# Design review: a three-helix minibinder against shikimate kinase

## The starting design and how it sits

The target was shikimate kinase from a Phycisphaerae bacterium, an enzyme of the pathway that makes aromatic amino acids; the chain used may be one domain of the full protein. The binder was a 76-residue minibinder. Both the structures and the outcomes described here were computed, not measured: the effect of each sequence change was judged from how confidently a structure prediction model placed the interface. Whether any of these designs really binds is unknown.

Target sequence: MMNIVLTGYRCTGKTTVGRILSEKLGWPLVDTDALVQERAGKSIDGIVAAGGWEAFRDAESAVVRDVSAGSGQVISAGGGAILREENRRAMKSGGKVILLRADAETIWARMQGDAHTGAQRPDLTDKGGLAEIQGLLAERRPLYEKAADLAISSDRYGPDEVACRILTWLKVHDLV

Starting binder sequence: MLSLAEIMERFEEEAEEMIKSNASEEEFEAILREAVREYRSNPNPDDEDRELFEEFLEYFIEQFFKALRREKRRRQ

Co-folded model of the target and the binder:
Amino acid sequence: MMNIVLTGYRCTGKTTVGRILSEKLGWPLVDTDALVQERAGKSIDGIVAAGGWEAFRDAESAVVRDVSAGSGQVISAGGGAILREENRRAMKSGGKVILLRADAETIWARMQGDAHTGAQRPDLTDKGGLAEIQGLLAERRPLYEKAADLAISSDRYGPDEVACRILTWLKVHDLV
Amino acid sequence: MLSLAEIMERFEEEAEEMIKSNASEEEFEAILREAVREYRSNPNPDDEDRELFEEFLEYFIEQFFKALRREKRRRQ
């Protein structure tokens, strides 16, 4: 029995799809960002304020290593977990990595809290937000894609269908 | 042992028929699972063959759920 690891940038639906998969499989859902915060006893912002991004990435790697050693879990990996090779290796050796793709415009709209209302445009004074997301996605895309065993668009289908397609893929491979 | 092309050609017809006939999810899964098992009987597939076979699987899974959406709309 293995793990199912959901990867992708923030606001691509990892937690929602992960919850549905967790319910359908009867497997616990593990959120790496939540576990990092639980272990530290403080928010990610607090961890970063105290020790910088390096401290957060070290804590994240420890969580990824520990959870990847388990089995029968749906793991929602933090958006930056794929940045370190040791994390990619741990996730792939412990299970199957499922990338949830969404375009930058969709991610931006969801971050602004208007995902299902169809935010018509970014605030002109906040053009740096969309451009920043576009830059981060372009930088990280090779790592996300190379690590993935399956990649699926989460911005063209409802979360129930995304979860069902992932589950079908797992079943046809005799993984579940 | 079938070649990759023979596996894909054989199971393409079966997958298309399952989709056209509104086969159950279990019946559809069984056909594709058999295709995966035939593919795995290949002792040393290269990376290109692996990518092509995964594209085949992903395509038919997508078509199956597309057909389920059409059937759901028809019943409403």
């Amino acid at each position: 029995m293995m793990n199912i690891v959901l990867t992708g940038y923030r606001c691509t639906g990892k937690t929602t799809v992960g919850r549905i998969l967790s319910e359908k499989l009867g497997w616990p859902l593990v959120d790496t960002d939540a576990l990092v915060q639980e272990r530290a006893g403080k928010s990610i912002d607090g961890i970063v304020a105290a020790g910088g991004w390096e401290a957060f990435r070290d804590a994240e790697s420890a969580v990824v290593r520990d959870v990847s050693a388990g089995s029968g879990q749906v793991i929602s990996a933090g958006g930056g977990a794929i940045l370190r090779e040791e994390n990619r290796r741990a996730m792939k050796s412990g299970g199957k990595v499922i990338l949830l793709r969404a375009d930058a415009e969709t991610i931006w709209a969801r971050m602004q809290g208007d995902a299902h209302t169809g935010a018509q445009r970014p605030d002109l004074t906040d053009k740096g937000g969309l451009a920043e997301i576009q830059g981060l996605l372009a930088e990280r895309r090779p790592l996300y894609e190379k690590a993935a065993d399956l990649a699926i668009s989460s911005d063209r289908y409802g979360p129930d269908e995304v979860a069902c397609r992932i589950l079908t893929w797992l079943k046809v491979h005799d993984l579940v | 042992m079938l070649s990759l092309a023979e596996i894909m050609e054989r199971f393409e017809e079966e997958a298309e028929e399952m989709i056209k006939s509104n086969a159950s999810e279990e019946e559809f899964e069984a056909i594709l699972r058999e295709a995966v098992r035939e593919y795995r009987s290949n002792p040393n597939p290269d990376d290109e063959d692996r990518e092509l076979f995964e594209e085949f699987l992903e395509y038919f899974i997508e078509q199956f759920f597309k057909a389920l959406r059409r059937e759901k709309r028809r019943r409403q």

The binder's second and third helices lay against the end of the target chain, mainly a helix running from Glu161 to His173, with Leu150, Ala151, Tyr157 and Asp174 beside it. This surface mixes greasy patches with charge. Target residues Leu150, Cys164, Trp169 and Val172 offer places to pack, while Arg165 and Lys171 are positive and Glu161 and Asp174 negative.

On the binder's second helix, Leu32 and Val36 packed on target Val172. Glu29 paired with target Lys171, and Arg33 and Arg37 paired with target Asp174. Arg33 and Arg40 also hydrogen-bonded to the target's backbone, at Lys171 and His173 respectively.

On the third helix, Glu54 hydrogen-bonded to target Trp169 and His173, and Leu57 packed on His173. Ile61 sat against target Arg165, Thr168 and Trp169, and Phe65 against Glu161, Cys164 and Arg165. Around the edge, Glu58 touched target Leu150, Glu62 reached Tyr157 and Arg165, and Arg69 paired with Glu161.

Each variant below was built on the incumbent, the best design at that point, beginning with this one.

## Methionine for Leu32, lysine for Glu58

The first variant put methionine in place of Leu32 and lysine in place of Glu58. The pair is predicted to impair binding severely, so the starting design remained the incumbent. Leu32 had packed on target Val172, and Glu58 had rested on target Leu150. The model could not place the variant with confidence, so its new contacts cannot be read. Lysine keeps a charge beside a greasy leucine, which may not have helped, but the two edits were never separated.

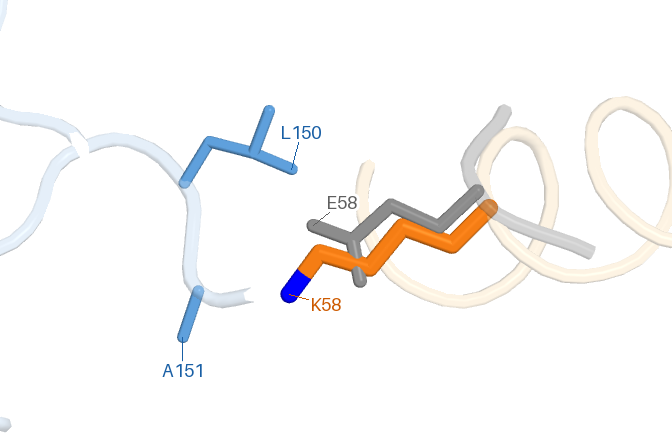
Lysine in place of binder Glu58, with the old side chain in gray, the new one in orange, and target Leu150 and Ala151 in blue. Here and below, any dashes link polar atoms that lie close in one sampled model; the description keeps to bonds found in a majority of the models.

## Glycine for Glu54, alanine for Glu58

This variant carried glycine in place of Glu54 and alanine in place of Glu58. Predicted binding was greatly reduced, and the incumbent stood. Glu54 had hydrogen-bonded to target Trp169 and His173; glycine has no side chain with which to do so. Alanine at 58 offered less surface to target Leu150 than glutamate had. Either loss could have contributed, and the model's uncertainty about the complex leaves their shares unresolved.

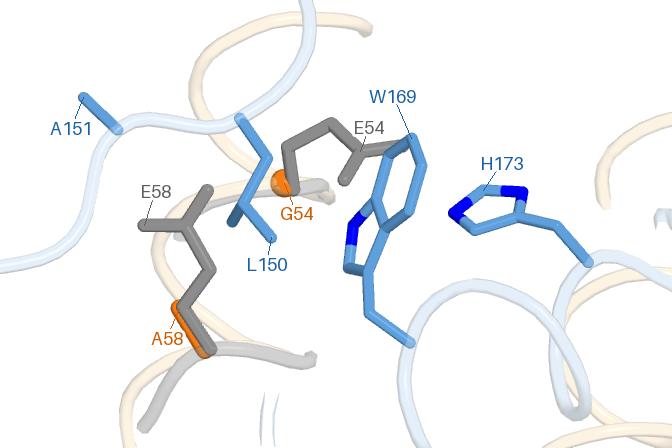
Glycine in place of binder Glu54 and alanine in place of Glu58, near target Leu150, Ala151, Trp169 and His173.

## Glutamate for Ile61

Here a single edit placed glutamate at Ile61, in the middle of the third helix's contact surface. It is predicted to impair binding by a wide margin, and was not carried forward. Ile61 had packed on target Arg165, Thr168 and Trp169. Although glutamate could in principle attract the arginine, a charged side chain is a poor substitute for a greasy one against tryptophan, which probably mattered more. No reliable placement emerged to show what the glutamate did instead.

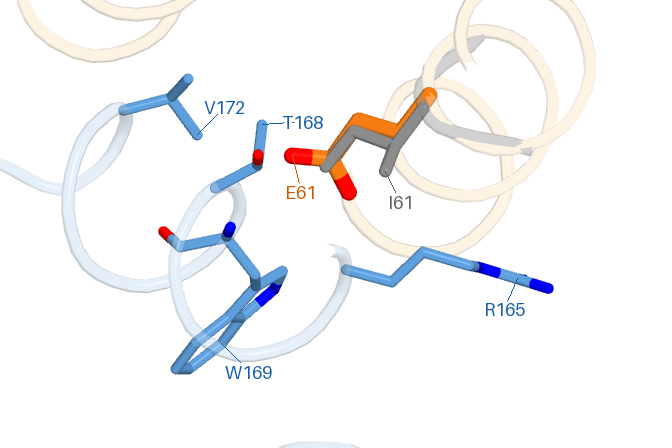
Glutamate in place of binder Ile61, with target Arg165, Thr168, Trp169 and Val172.

## Arginine for Glu58, leucine for Phe65

Two edits on the third helix came together: arginine in place of Glu58 and leucine in place of Phe65. Binding is predicted to be far weaker, leaving the incumbent unchanged. Glu58 had touched target Leu150, while Phe65 had covered target Glu161, Cys164 and Arg165. Leucine is still greasy but smaller than phenylalanine and lacks its ring, so it may have covered that patch less fully. The arginine could equally have been at fault, and the model gave no dependable interface from which to decide.

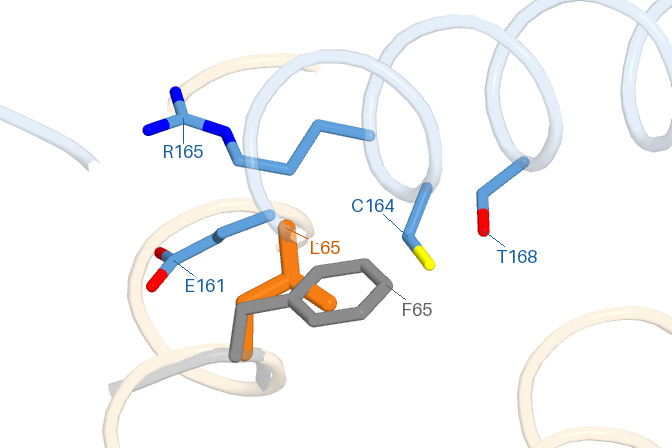
Leucine in place of binder Phe65, with target Glu161, Cys164, Arg165 and Thr168.

## Arginine for Glu29

Arginine replaced Glu29 on the second helix, reversing the charge. This is predicted to impair binding strongly, and the incumbent was kept. Glu29 had packed on target Lys171 and formed a salt bridge with it. Arginine would set positive against positive, so repulsion is a likely reason for the drop. The variant's own contacts could not be established.

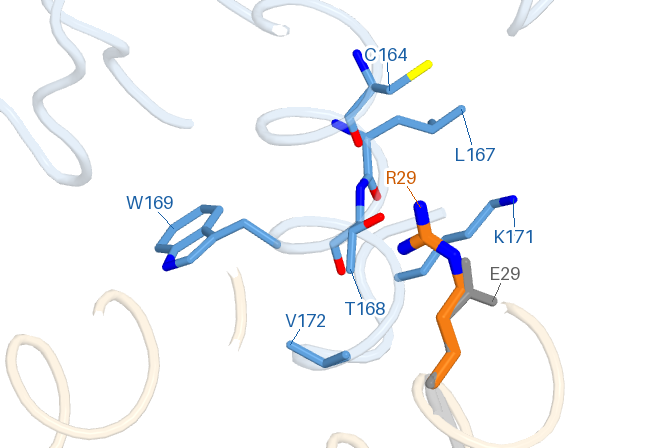
Arginine in place of binder Glu29, with target Cys164, Leu167, Thr168, Trp169, Lys171 and Val172.

## Glycine for Ile61

Position 61 was edited again, this time with glycine in place of Ile61. Predicted binding was again much reduced, and the edit was dropped. Glycine takes away the whole side chain that had packed on target Arg165, Thr168 and Trp169. Losing that greasy surface plausibly explains much of the result, though the complex was too uncertain for the remaining contacts to be traced.

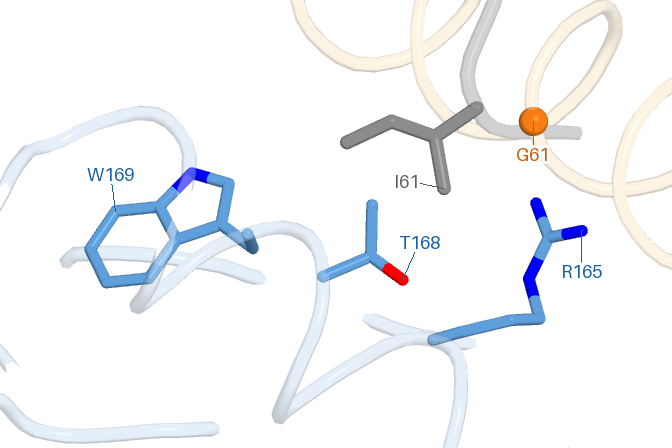
Glycine in place of binder Ile61, with target Arg165, Thr168 and Trp169.

## Tyrosine for Phe11

On the first helix, tyrosine took the place of Phe11. Predicted binding was improved, and this variant became the incumbent. Neither the phenylalanine nor the tyrosine made a steady contact with the target. The edit adds a hydroxyl to an aromatic ring away from the interface, and the contacts do not explain why that should help.

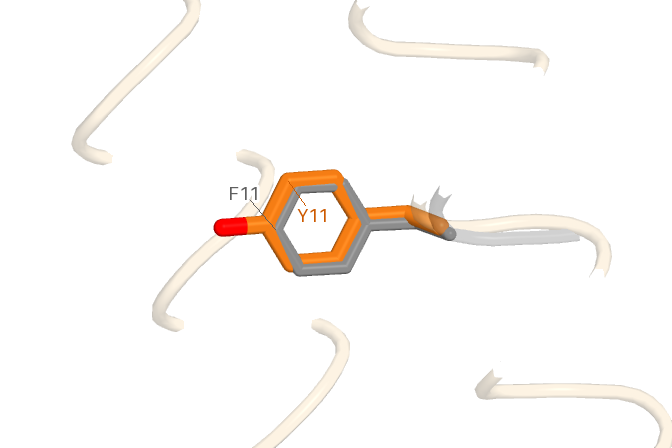
Tyrosine in place of binder Phe11, with no target residue close enough to be drawn.

## Isoleucine for Glu29

With Tyr11 in place, isoleucine was substituted for Glu29. The edit is predicted to improve binding, and it was carried forward. The original glutamate had packed on and paired with target Lys171. Isoleucine gave up that salt bridge but packed on target Thr168, Lys171 and Val172. The likely reason for the gain is that a greasy side chain suited this spot better than a charged one, with Val172 close by and the carbon chain of Lys171 also available for packing.

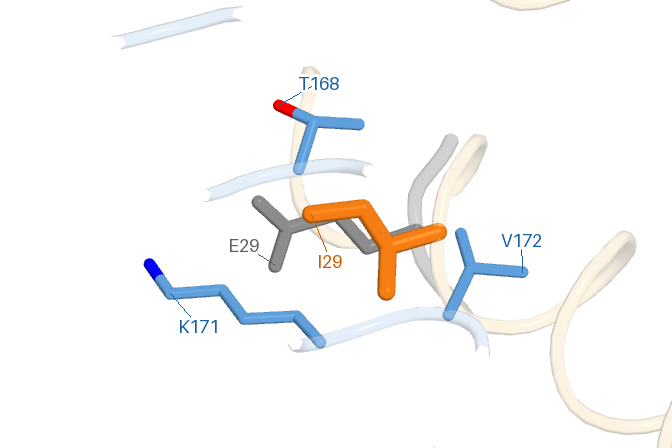
Isoleucine in place of binder Glu29, against target Thr168, Lys171 and Val172.

## Serine for Arg33, leucine for Phe65

The next variant combined serine in place of Arg33 with leucine in place of Phe65. Predicted binding was reduced, clearly though not drastically, and the incumbent held. Arg33 had paired with target Asp174 and hydrogen-bonded to the backbone of target Lys171; Ser33 kept only a hydrogen bond to the backbone of target Val172. Phe65 had covered target Glu161, Cys164, Arg165 and Thr168, whereas Leu65 reached only Cys164 and Arg165. Binder Ile29 also lost its packing on target Thr168, and Arg69 its packing on target Tyr157. Serine's lack of charge and leucine's smaller size both fit the decline, but neither can be given the blame alone.

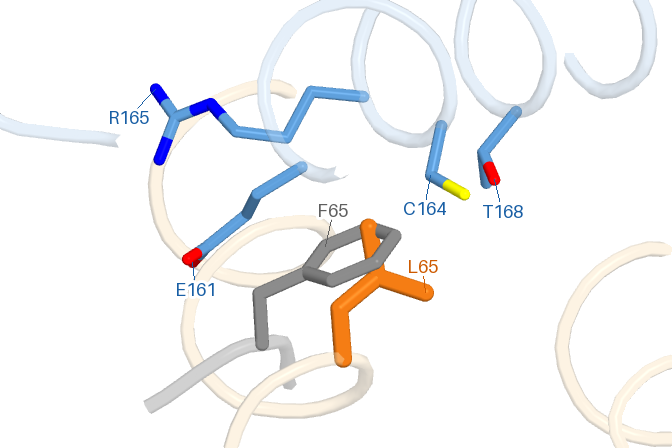
Leucine in place of binder Phe65, with target Glu161, Cys164, Arg165 and Thr168.

## Glutamine for Ile29

Glutamine then replaced the newly introduced Ile29. Predicted binding fell sharply, and Ile29 stayed in the incumbent. The isoleucine had packed on target Thr168, Lys171 and Val172, but glutamine made only slight contact with target Cys164. The binder also shifted on the surface. Val36 gained packing on target Lys171, Arg40 a salt bridge with target Asp174, and Glu54 packing on target Val172. Against that, Glu25 lost a hydrogen bond to target Thr168, Leu32 its packing on target Val172, and Arg33 its hydrogen bond to the Lys171 backbone. Glutamine's polarity probably made it a weaker packing partner here.

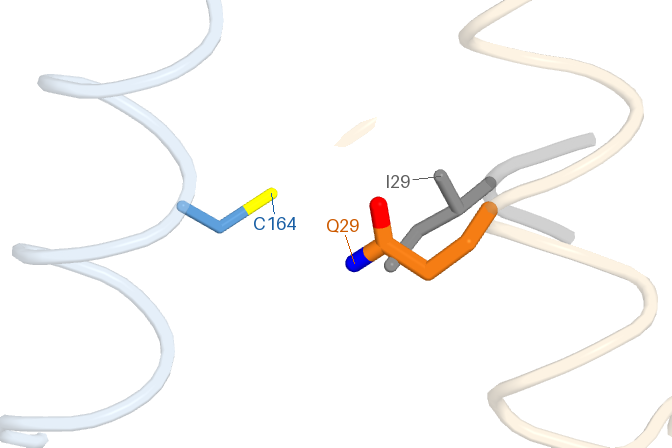
Glutamine in place of binder Ile29, with target Cys164.

## Glutamate for Arg33, isoleucine for Phe65

This variant paired glutamate in place of Arg33 with isoleucine in place of Phe65. It is predicted to impair binding severely, and neither edit was kept. Arg33 had formed a salt bridge with target Asp174, and glutamate would bring a second negative charge there. That repulsion may be part of the cause. Isoleucine also replaced the phenylalanine ring that had packed on target Glu161, Cys164, Arg165 and Thr168, so the effects remain entangled. The predicted complex was too unsure to reveal new contacts.

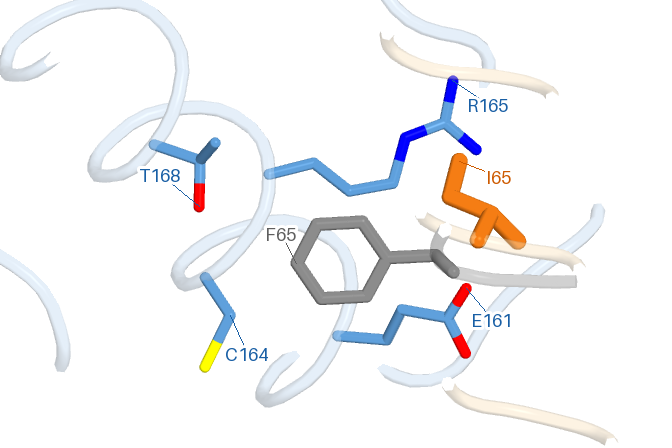
Isoleucine in place of binder Phe65, with target Glu161, Cys164, Arg165 and Thr168.

## Tyrosine for Ile61

Tyrosine was placed at Ile61. Predicted binding was much reduced, and the isoleucine was retained. Tyr61 still packed on target Thr168 and Trp169, just as Ile61 had in the incumbent, so direct contact alone does not account for the result. The changes lay around it. Glu54 lost its hydrogen bonds to target Trp169 and His173, and Leu57 its packing on target Val172, while Arg33 gained packing on Val172. Tyrosine's greater bulk may have disturbed these neighbors.

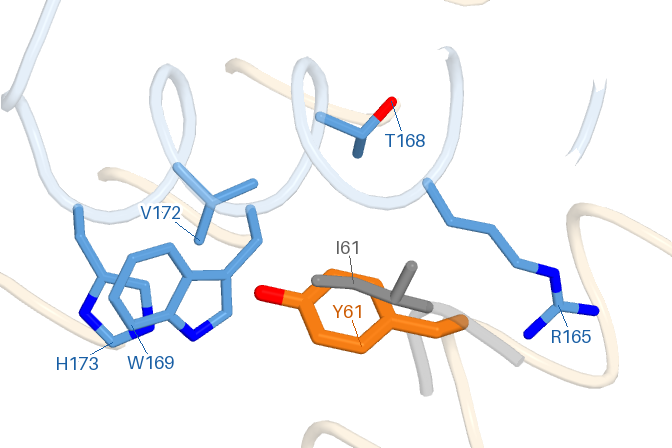
Tyrosine in place of binder Ile61, with target Arg165, Thr168, Trp169, Val172 and His173.

## Leucine for Glu58, asparagine for Glu62

Two neighboring glutamates on the third helix were edited together: leucine in place of Glu58 and asparagine in place of Glu62. The pair is predicted to improve binding, and both edits entered the incumbent. Leu58 packed on target Leu150, as the glutamate had, but now greasy met greasy. Asn62 hydrogen-bonded to target Arg165, whereas Glu62 had packed on that arginine and hydrogen-bonded to target Tyr157. Some contacts went missing nearby: Phe65 no longer packed on target Glu161, nor Arg69 on Tyr157 or Glu161. The better match at Leu150 may have outweighed these losses, but the edits were not tested apart.

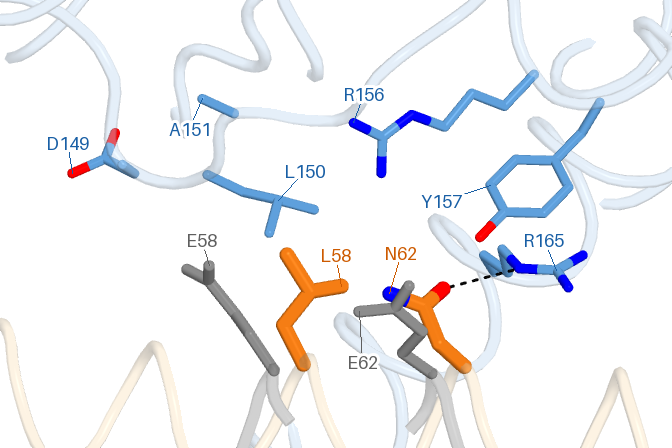
Leucine in place of binder Glu58 and asparagine in place of Glu62, with target Asp149, Leu150, Ala151, Arg156, Tyr157 and Arg165.

## Histidine for Arg33, alanine for Leu57

Histidine in place of Arg33 came with alanine in place of Leu57. Predicted binding was greatly reduced, so the incumbent was unchanged. Arg33's salt bridge with target Asp174 and hydrogen bond to the Lys171 backbone disappeared. His33 instead packed on target Leu167 and Lys171 and hydrogen-bonded to Thr168. Leu57 had packed on target Val172 and His173, while Ala57 made only a marginal contact with Thr168. The binder settled in a different pose. Alanine's small size fits the lost packing, but the two edits cannot be untangled.

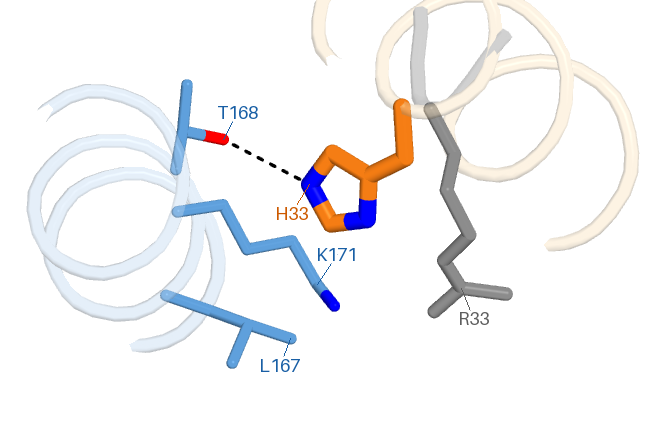
Histidine in place of binder Arg33, with target Leu167, Thr168 and Lys171.

## Phenylalanine for Leu57

The last variant put phenylalanine in place of Leu57. It is predicted to impair binding markedly, and Leu57 was retained. Phe57 kept its packing on target Val172 but lost target His173. Nearby, Val36 also lost His173, Glu54 its hydrogen bond to target Trp169, and Ile61 its packing on target Arg165. The larger ring was probably too bulky for a place that leucine filled well.

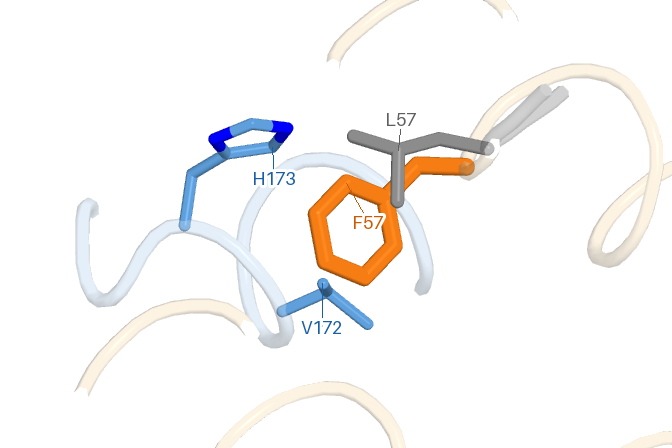
Phenylalanine in place of binder Leu57, with target Val172 and His173.

## The final design

The best design overall was the variant with leucine at 58 and asparagine at 62, which also carried Tyr11 and Ile29. Its predicted improvement over the starting design was large, and its interface was modelled with confidence.

Final binder sequence: MLSLAEIMERYEEEAEEMIKSNASEEEFIAILREAVREYRSNPNPDDEDRELFEEFLLYFINQFFKALRREKRRRQ

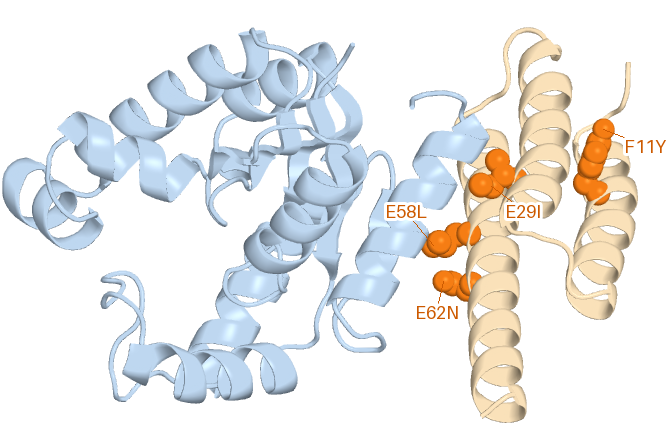
The whole final complex, with the target in pale blue, the binder in pale orange, and the side chains that differ from the starting design as orange spheres.

## What this target wants from a binder

The predictions favor a greasy core running across two binder helices, framed by polar and charged contacts that match the target. Position 61 was the most consistent lesson. Isoleucine packed well against target Thr168 and Trp169, while glutamate, glycine and tyrosine were each strongly disfavored on their own. Position 57 favored leucine; phenylalanine alone was too much, and alanine fared badly in company with another edit.

Position 29 wanted a greasy side chain against target Thr168, Lys171 and Val172. Isoleucine was favored over glutamate, and both arginine and glutamine did poorly. A salt bridge, in other words, was not the best use of that spot.

Other lessons are less certain. Leucine at 58 suits target Leu150, but its gain came alongside asparagine at 62; lysine, alanine and arginine at 58 all appeared in losing pairs. Arginine at 33 is worth keeping for target Asp174 and the Lys171 backbone, and phenylalanine at 65 for its broad packing around Cys164 and Arg165, though replacements at both were tested only in combinations. Glu54 deserves similar care for its hydrogen bonds to Trp169 and His173.

The predictions advise against placing positive charge by Lys171, and suggest caution about negative charge by Asp174. They also warn against trimming or overfilling the central packing positions. Tyrosine at 11 was favored too, but without a contact to explain it, it is a result to keep rather than a rule to generalize.